# An antibody Fv against a cold-shock domain

Our target was a cold-shock DNA-binding domain protein from Anaerococcus: MKMEGKVKFFDNKKGFGFIESESGDYFFHYSEIISDKVYKTIENGARVEFDVKDFGRGDTAFNVKKRS

The starting binder was this Fv: VH: EVQLVESGGGLVKPGGSLRLSCAASGFKISSSMMHWVRQTPEKRLEWVATISSDGDETYFPDSVKGRFTISRDNAKNSLYLQMNSLRAEDTAVYYCARDWNGPDDISDAIMHVWGQGTTVTVSS VL: DIVMTQTPLSLSVTPGQPASISCKSSQRLAEDSEYTELNWYLQKPGQSPQLLIYYVQYPRSGVPDRFSGSGSGTDFTLKISRVEAEDVGVYYCMQGEQYPLTFGGGTKVEIK

Predicted structure:
């Protein structure tokens, strides 16, 4: 299920963050950031699109991709 | 709808045992670390137990360590607290709670979803 | 163990007036992280606790913007800019960084 939101924060040391969306907040792990860079990071306030899995990890975001 | 419902509370004598259950709906507990938190008659909140998403790791405060056991049955979408050698100070409302941080390698705890609570009274 | 101390123990607030709740930890939080896992929970009368603010300052989705959190190190604050009747209940801080997980003693907020 494809969703849109804004990064609330990303903790570069622990490698996780939260996304704010109209349907609520979603946790994401750095490994879910879609990027061609070796070190995966994303800035606070970035607009993103992402997937959710309703019967897997609950309120967790996957395949997090920055939007313009 | 995401929901947690506790059961199994009751009146028990000191030294007795009780087993609490927590039934989850609207999500699979296999995705989350789960907690038990109790609220004393004085309205203090005390963390009681944590279990990893796969059930391989458990954590307890010294006050209950060795007396309480936490377990999960991911196929039944249920969490359990086995309480042995109960004492008067274990009297409380017991809540189960879902952690928000998904991977077990994230140690920070955020108790995102709470159940309704079940009351345990330990009295002579 | 990290002891969380809340003050005051209770507040009686005229509707529309601000409220401020202090939470102090017995040792510094977030010594090895950019973000401090200090949460605030609200327990309304007859209900279970509910998550209000996580990581010091981030309101859970749906929490009114009159709620704000701040602080660092050992000193943390929850503020309600204009208290409404629905805000009554007991507020608890919690450190979620290390076991044993520990809560503050609670602050009861009432309307006078």
């Amino acid at each position: 299920m494809k969703m849109e939101g804004k990064v609330k924060f990303f903790d570069n040391k622990k490698g996780f963050g939260f996304i704010e969306s109209e349907s609520g907040d979603y946790f994401f792990h750095y490994s879910e950031i879609i990027s061609d860079k070796v070190y995966k990071t994303i800035e606070n306030g970035a607009r993103v699109e992402f997937d959710v899995k309703d019967f897997g990890r609950g309120d967790t975001a996957f395949n997090v991709k920055k939007r313009s | 709808e995401v929901q947690l419902v506790e059961s199994g509370g009751g009146l028990v004598k000191p030294g007795g045992s009780l087993r609490l259950s927590c039934a989850a709906s609207g999500f699979k507990i296999s995705s989350s670390m789960m907690h038990w938190v109790r609220q004393t008659p004085e309205k203090r909140l005390e963390w009681v137990a944590t279990i990893s998403s796969d059930g391989d790791e458990t954590y307890f405060p010294d006050s209950v360590k060795g007396r309480f056991t936490i377990s999960r049955d991911n196929a039944k979408n249920s969490l359990y607290l086995q309480m042995n050698s109960l004492r008067a100070e274990d009297t409380a409302v017991y809540y189960c709670a879902r952690d928000w941080n998904g991977p077990d390698d994230i140690s920070d705890a955020i108790m995102h979803v709470w159940g309704q609570g079940t009351t345990v009274t330990v009295s002579s | 163990d990290i002891v969380m101390t809340q003050t005051p123990l209770s507040l009686s607030v005229t509707p529309g007036q601000p409220a401020s709740i202090s939470c102090k930890s017995s040792q510094r939080l977030a010594e090895d992280s950019e973000y401090t896992e200090l949460n605030w929970y609200l327990q309304k009368p007859g209900q279970s606790p509910q998550l209000l603010i996580y990581y010091v300052q981030y309101p859970r989705s749906g929490v009114p913007d009159r709620f704000s959190g701040s602080g660092s190190g050992t000193d943390f604050t929850l503020k309600i800019s204009r208290v409404e009747a629905e805000d009554v209940g007991v507020y608890y801080c919690m450190q979620g960084e290390q076991y044993p997980l520990t809560f503050g003693g609670g602050t009861k907020v009432e309307i006078k």

The site centred on exposed aromatic residues in the target's strands: Phe9, Phe10, Phe16, Phe18, Phe27 and His29. Around them lay charged residues, including Asp11, Lys14, Arg57 and Asp59.

Binder residues carry H: for the heavy chain or L: for the light, numbered sequentially along each, and target residues have no prefix. All structures and binding verdicts here were computed, and none was checked by experiment.

## The light chain around Phe9

We began with L:Y55W, where the tyrosine had rested on Phe9 and Phe16. The predicted verdict was destabilizing for binding. No reliable pose emerged, so we could only suspect that the larger ring did not fit.

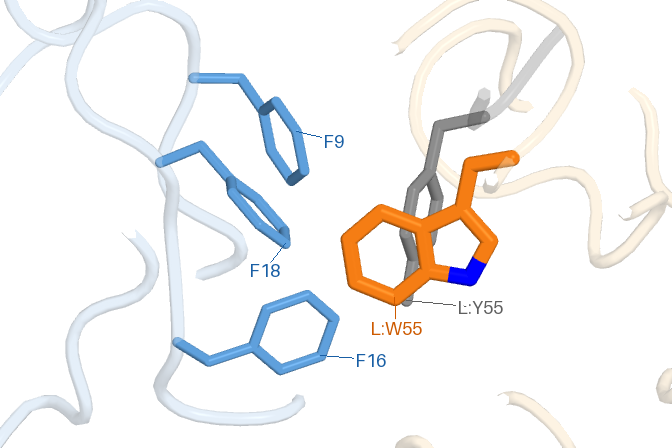
L:Y55W beside Phe9, Phe16 and Phe18, with the old side chain gray, the new one orange and target residues blue. Dashes in these pictures mark polar contacts in a single prediction; the text goes by what most predictions agree on, which may be fewer bonds.

H:I110H/L:Y35T replaced an isoleucine lying on Phe18 and a tyrosine that touched Phe9 and Asp11 and hydrogen-bonded to Asn44. This form was predicted to perform worse than the running best, still the starting design. Again the pose was uncertain. Both edits plausibly took hydrophobic cover from a phenylalanine.

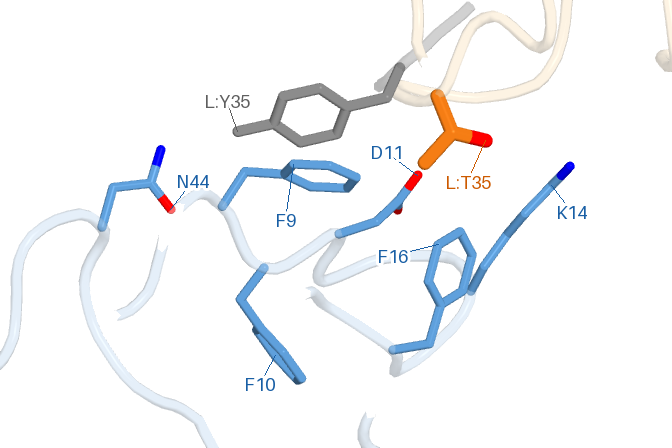
L:Y35T, laid onto the earlier pose, near Phe9, Asp11 and Asn44.

## Across the aromatic face

H:P103Y changed a proline that sat against Phe27. Predicted binding improved greatly, and this mutant became the running best. The tyrosine kept Phe27, added His29 and hydrogen-bonded to Glu32, while H:Trp100 and H:Asp105 gained packing. Its flat ring and polar tip probably suited a spot where aromatic surface met a carboxylate.

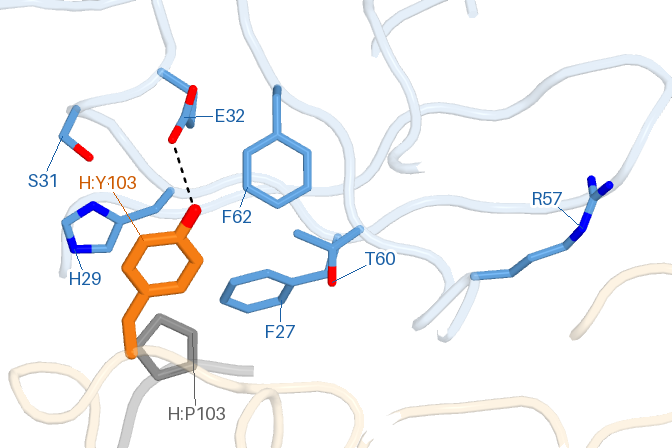
H:P103Y with Phe27, His29 and Glu32.

In H:K28T/L:Y55V, the lysine had no steady partner, and the tyrosine by then touched Phe9, Phe16 and Phe18. With these swapped in, the Fv ended up a stronger predicted binder, and both were carried forward. H:Thr28 engaged Asp54 through backbone and side-chain hydrogen bonds, while L:Val55 kept only Phe9. The new polar anchor, reduced crowding or both could have been responsible.

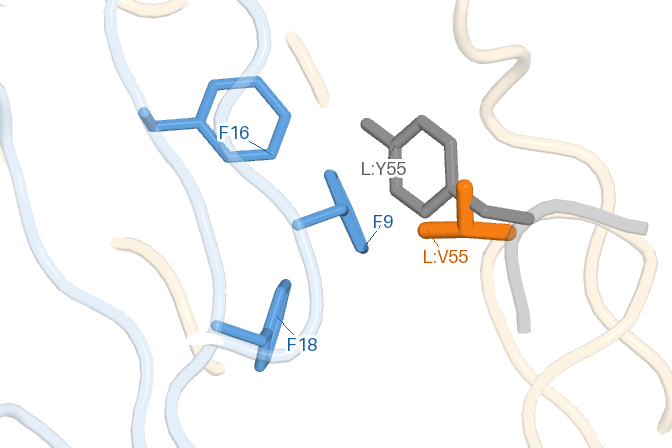
L:Y55V with Phe9, Phe16 and Phe18.

H:I106H/L:E97Y replaced an isoleucine on Phe16 and His29 and a glutamate salt-bridged to Lys14. This mutant was expected to bind less tightly than the running best. The histidine turned to Lys14, and the tyrosine found no lasting contact. L:Glu37 picked up a salt bridge to Lys14 but left Phe16, so the exchange probably cost useful packing on that ring.

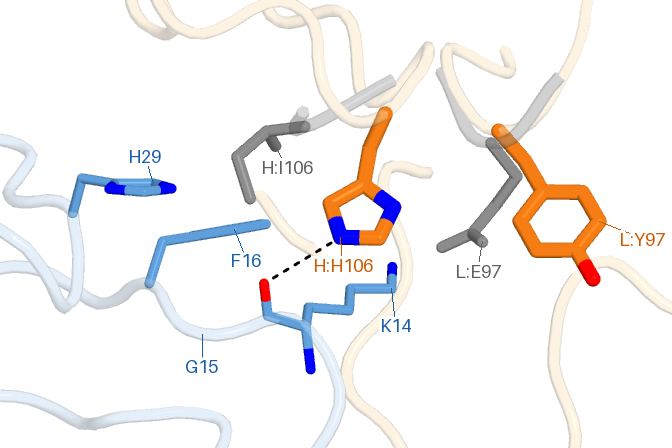
H:I106H/L:E97Y near Lys14, Phe16 and His29.

With L:D32S/L:Y58F, we came to an aspartate grazing Lys13 and a tyrosine lying on Lys8 and Phe9. The computed verdict was neutral for binding, and the running best stayed. Both new residues kept those contacts, suggesting that the tyrosine's hydroxyl was dispensable.

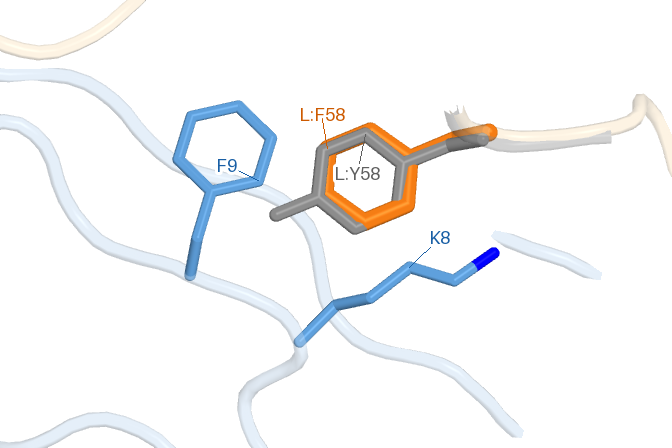
L:Y58F beside Lys8 and Phe9.

## The heavy chain from Asp59 to His29

H:G26A/H:R98E changed a glycine that brushed Asp54 and Arg57 and an arginine salt-bridged to Asp59. In the prediction, this form performed far worse than the running best. The alanine made no steady contact, and H:Thr28 lost Asp54. The glutamate paired with Arg57 but sat close to Asp59, making charge repulsion a likely contributor.

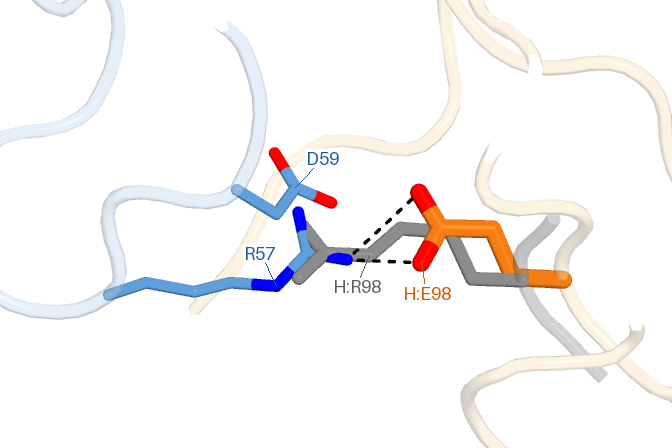
H:R98E with Arg57 and Asp59.

H:D99T altered an aspartate that only skimmed Asp59. Modelled binding deteriorated sharply. The threonine had no steady target contact, H:Trp100 rearranged its hydrogen bonds, and H:Asp108 lost packing on Lys14. Direct contacts hardly explained the size of the loss; perhaps the aspartate helped shape CDR-H3, the heavy chain's third binding loop.

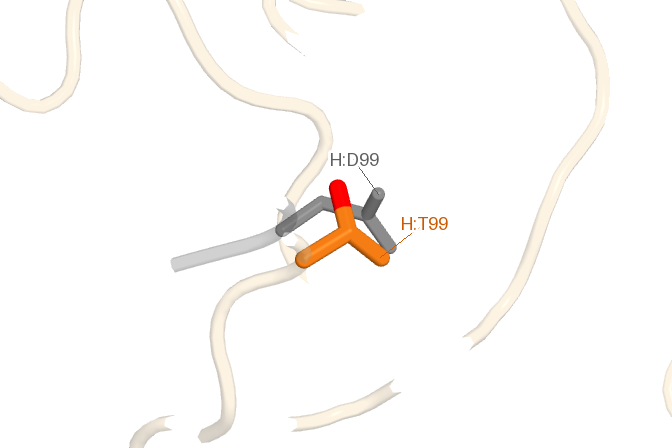
H:D99T, with no target residue close enough to be drawn.

H:D105G removed a side chain that packed against His29 and hydrogen-bonded to it. The swap left a much weaker predicted binder. Glycine kept neither interaction, and its flexibility may also have loosened the loop.

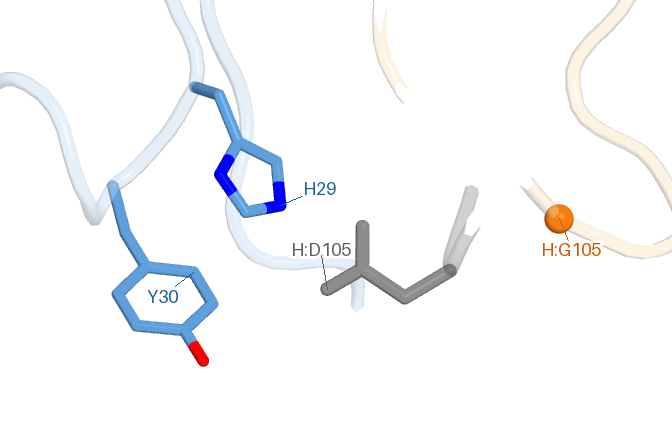
H:D105G near His29 and Tyr30.

H:W100M/L:Y35Q replaced two aromatics. The tryptophan had spanned Phe18, Asp25, Phe27 and Asp59, and the tyrosine had engaged Phe9, Asp11, Lys14 and Asn44. The mutant was expected to bind far less tightly. Methionine lost Phe27 and a hydrogen bond to the Asp59 backbone, while glutamine lost Asn44. Flexible chains apparently substituted poorly for rings that both packed and hydrogen-bonded, although neither edit was tested alone.

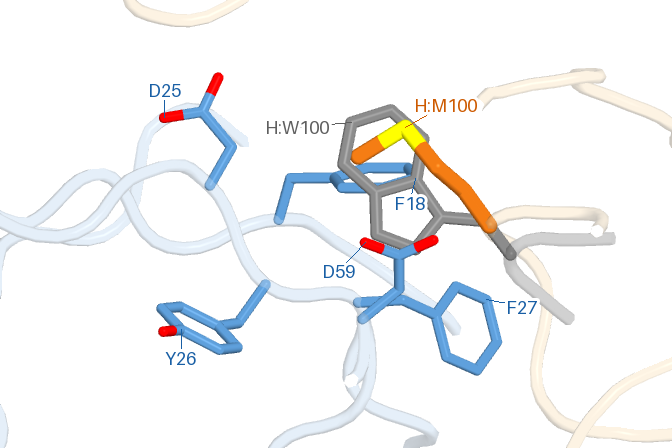
H:W100M among Phe18, Asp25, Phe27 and Asp59.

H:Y103Q revisited the tyrosine contacting Phe27, His29 and Glu32. The edit was computed to be destabilizing for binding. Glutamine retained only His29. Taken with the earlier proline, this suggested that bridging all three partners required the ring's breadth and reach.

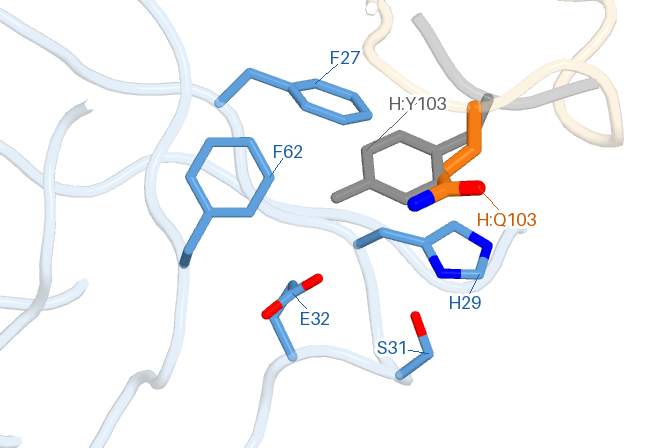
H:Y103Q with Phe27, His29 and Glu32.

## CDR-H3 and the Lys14 edge

In H:I106L/L:E37D, the isoleucine had touched Phe16 and His29, and the glutamate Phe16. This form was predicted to outperform the running best, and both edits were kept. Leucine held both aromatic partners and added Lys14, while the shorter aspartate left Phe16 and only grazed Lys14. Leucine's different branching may have fitted better, but the credit belonged to the pair.

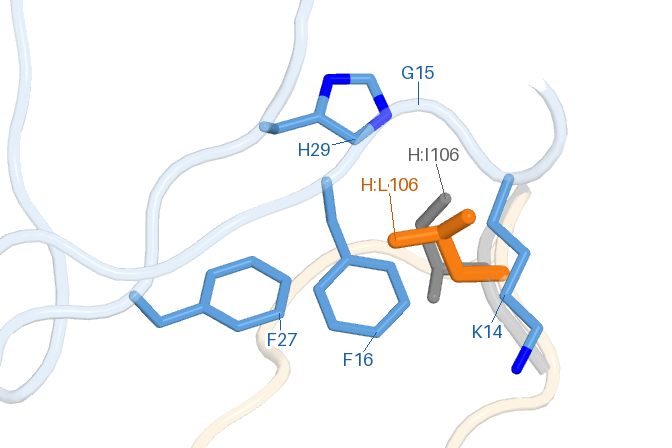
H:I106L beside Lys14, Phe16 and His29.

H:D99Y put a large ring in place of the aspartate that skimmed Asp59. Predicted binding fell steeply against the new running best. The tyrosine also scarcely reached Asp59, but H:Trp100 lost Phe27 and H:Asp105 lost His29. As with threonine, the disturbed neighbours pointed to a structural role for the aspartate.

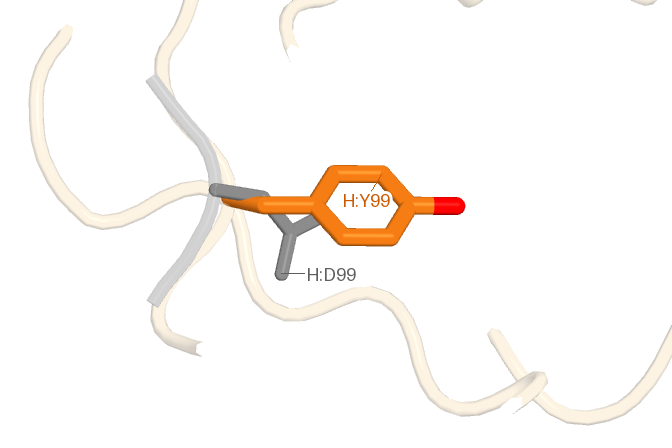
H:D99Y, with no target residue near enough to show.

H:D105L/H:D108K replaced two aspartates, the first bonded to His29, the second touching Phe16 and salt-bridged to Lys14. With these swapped in, the modelled binder ended up weaker. Both new side chains packed against Phe16 and Phe27, and the leucine still touched His29, but both polar links vanished. H:Leu106 also lost its aromatic partners. The added packing apparently could not repay those losses.

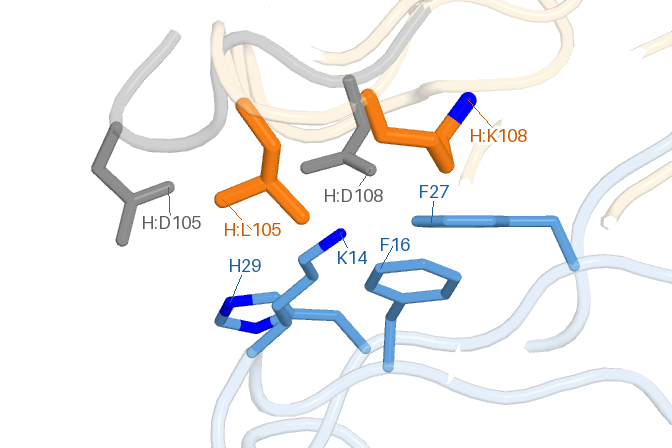
H:D105L/H:D108K near Lys14, Phe16, Phe27 and His29, with the old binder laid onto the new pose.

## The contacts at Phe9 and Phe27

L:D32I/L:Y35W changed the aspartate grazing Lys13 and the tyrosine that lay on Phe9 and Asp11 and bonded to Asn44. Binding was expected to be much less tight than in the running best. Isoleucine stayed peripheral, and tryptophan kept the packing but lost Asn44. That suggested the tyrosine's hydroxyl mattered, though every replacement here came with a second edit.

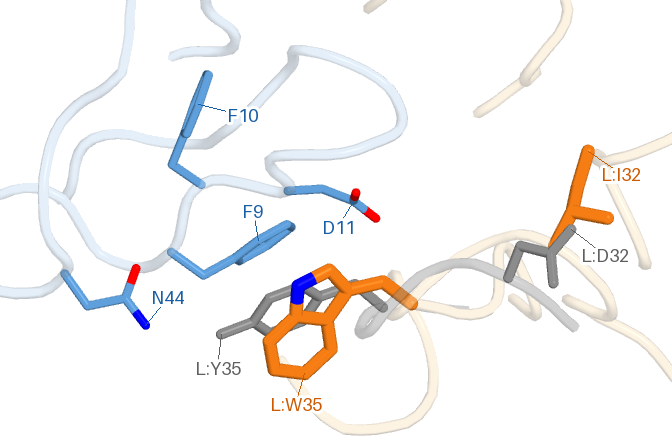
L:D32I/L:Y35W with Phe9, Asp11 and Asn44.

H:N101V/L:Y58P replaced an asparagine on Phe27 and the tyrosine on Lys8 and Phe9. The predicted verdict was strongly destabilizing for binding. Valine kept Phe27, but proline lost Phe9. Further off, the H:Thr28 hydrogen bonds to Asp54 and the H:Arg98 salt bridge disappeared. Losing the ring or constraining the backbone may have shifted the whole Fv.

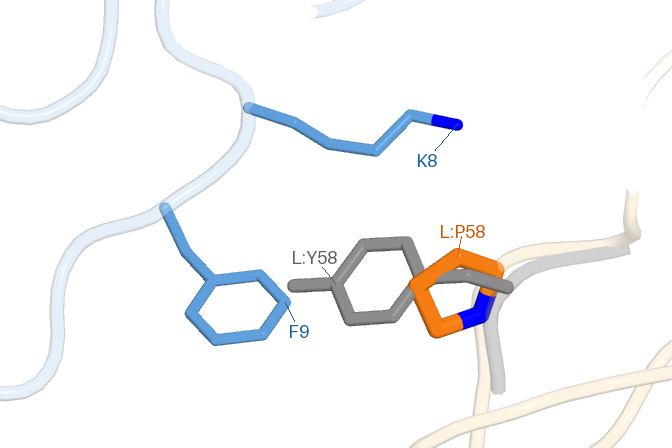
L:Y58P beside Lys8 and Phe9.

## The whole interface

The overall best carried H:K28T/H:P103Y/H:I106L/L:E37D/L:Y55V. Its interface was modelled with confidence, and its predicted binding was far better than at the start.

Its sequence was: VH: EVQLVESGGGLVKPGGSLRLSCAASGFTISSSMMHWVRQTPEKRLEWVATISSDGDETYFPDSVKGRFTISRDNAKNSLYLQMNSLRAEDTAVYYCARDWNGYDDLSDAIMHVWGQGTTVTVSS VL: DIVMTQTPLSLSVTPGQPASISCKSSQRLAEDSEYTDLNWYLQKPGQSPQLLIYVVQYPRSGVPDRFSGSGSGTDFTLKISRVEAEDVGVYYCMQGEQYPLTFGGGTKVEIK

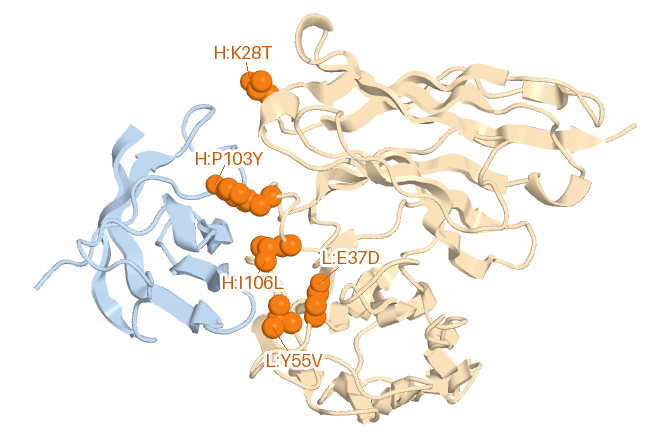
The final complex, with the target pale blue, the binder pale orange and side chains that differ from the start as orange spheres.

So what did this target want? The predictions favored broad cover of its aromatic face by rings that could also hydrogen-bond: most clearly H:Tyr103, and probably H:Trp100 and L:Tyr35. Aliphatic H:Leu106, H:Ile110 and L:Val55 filled in around them, and either tyrosine or phenylalanine served at L:58.

At the rim, they favored matched polar partners: H:Thr28 for Asp54, H:Arg98 for Asp59, H:Asp105 for His29, and H:Asp108 and L:Glu97 for Lys14. They argued against reversing the charges at H:98 and H:108, placing tryptophan at L:55, or trading the key rings for flexible chains. They also favored keeping H:Asp99, whose value seemed to lie in supporting the loop around it.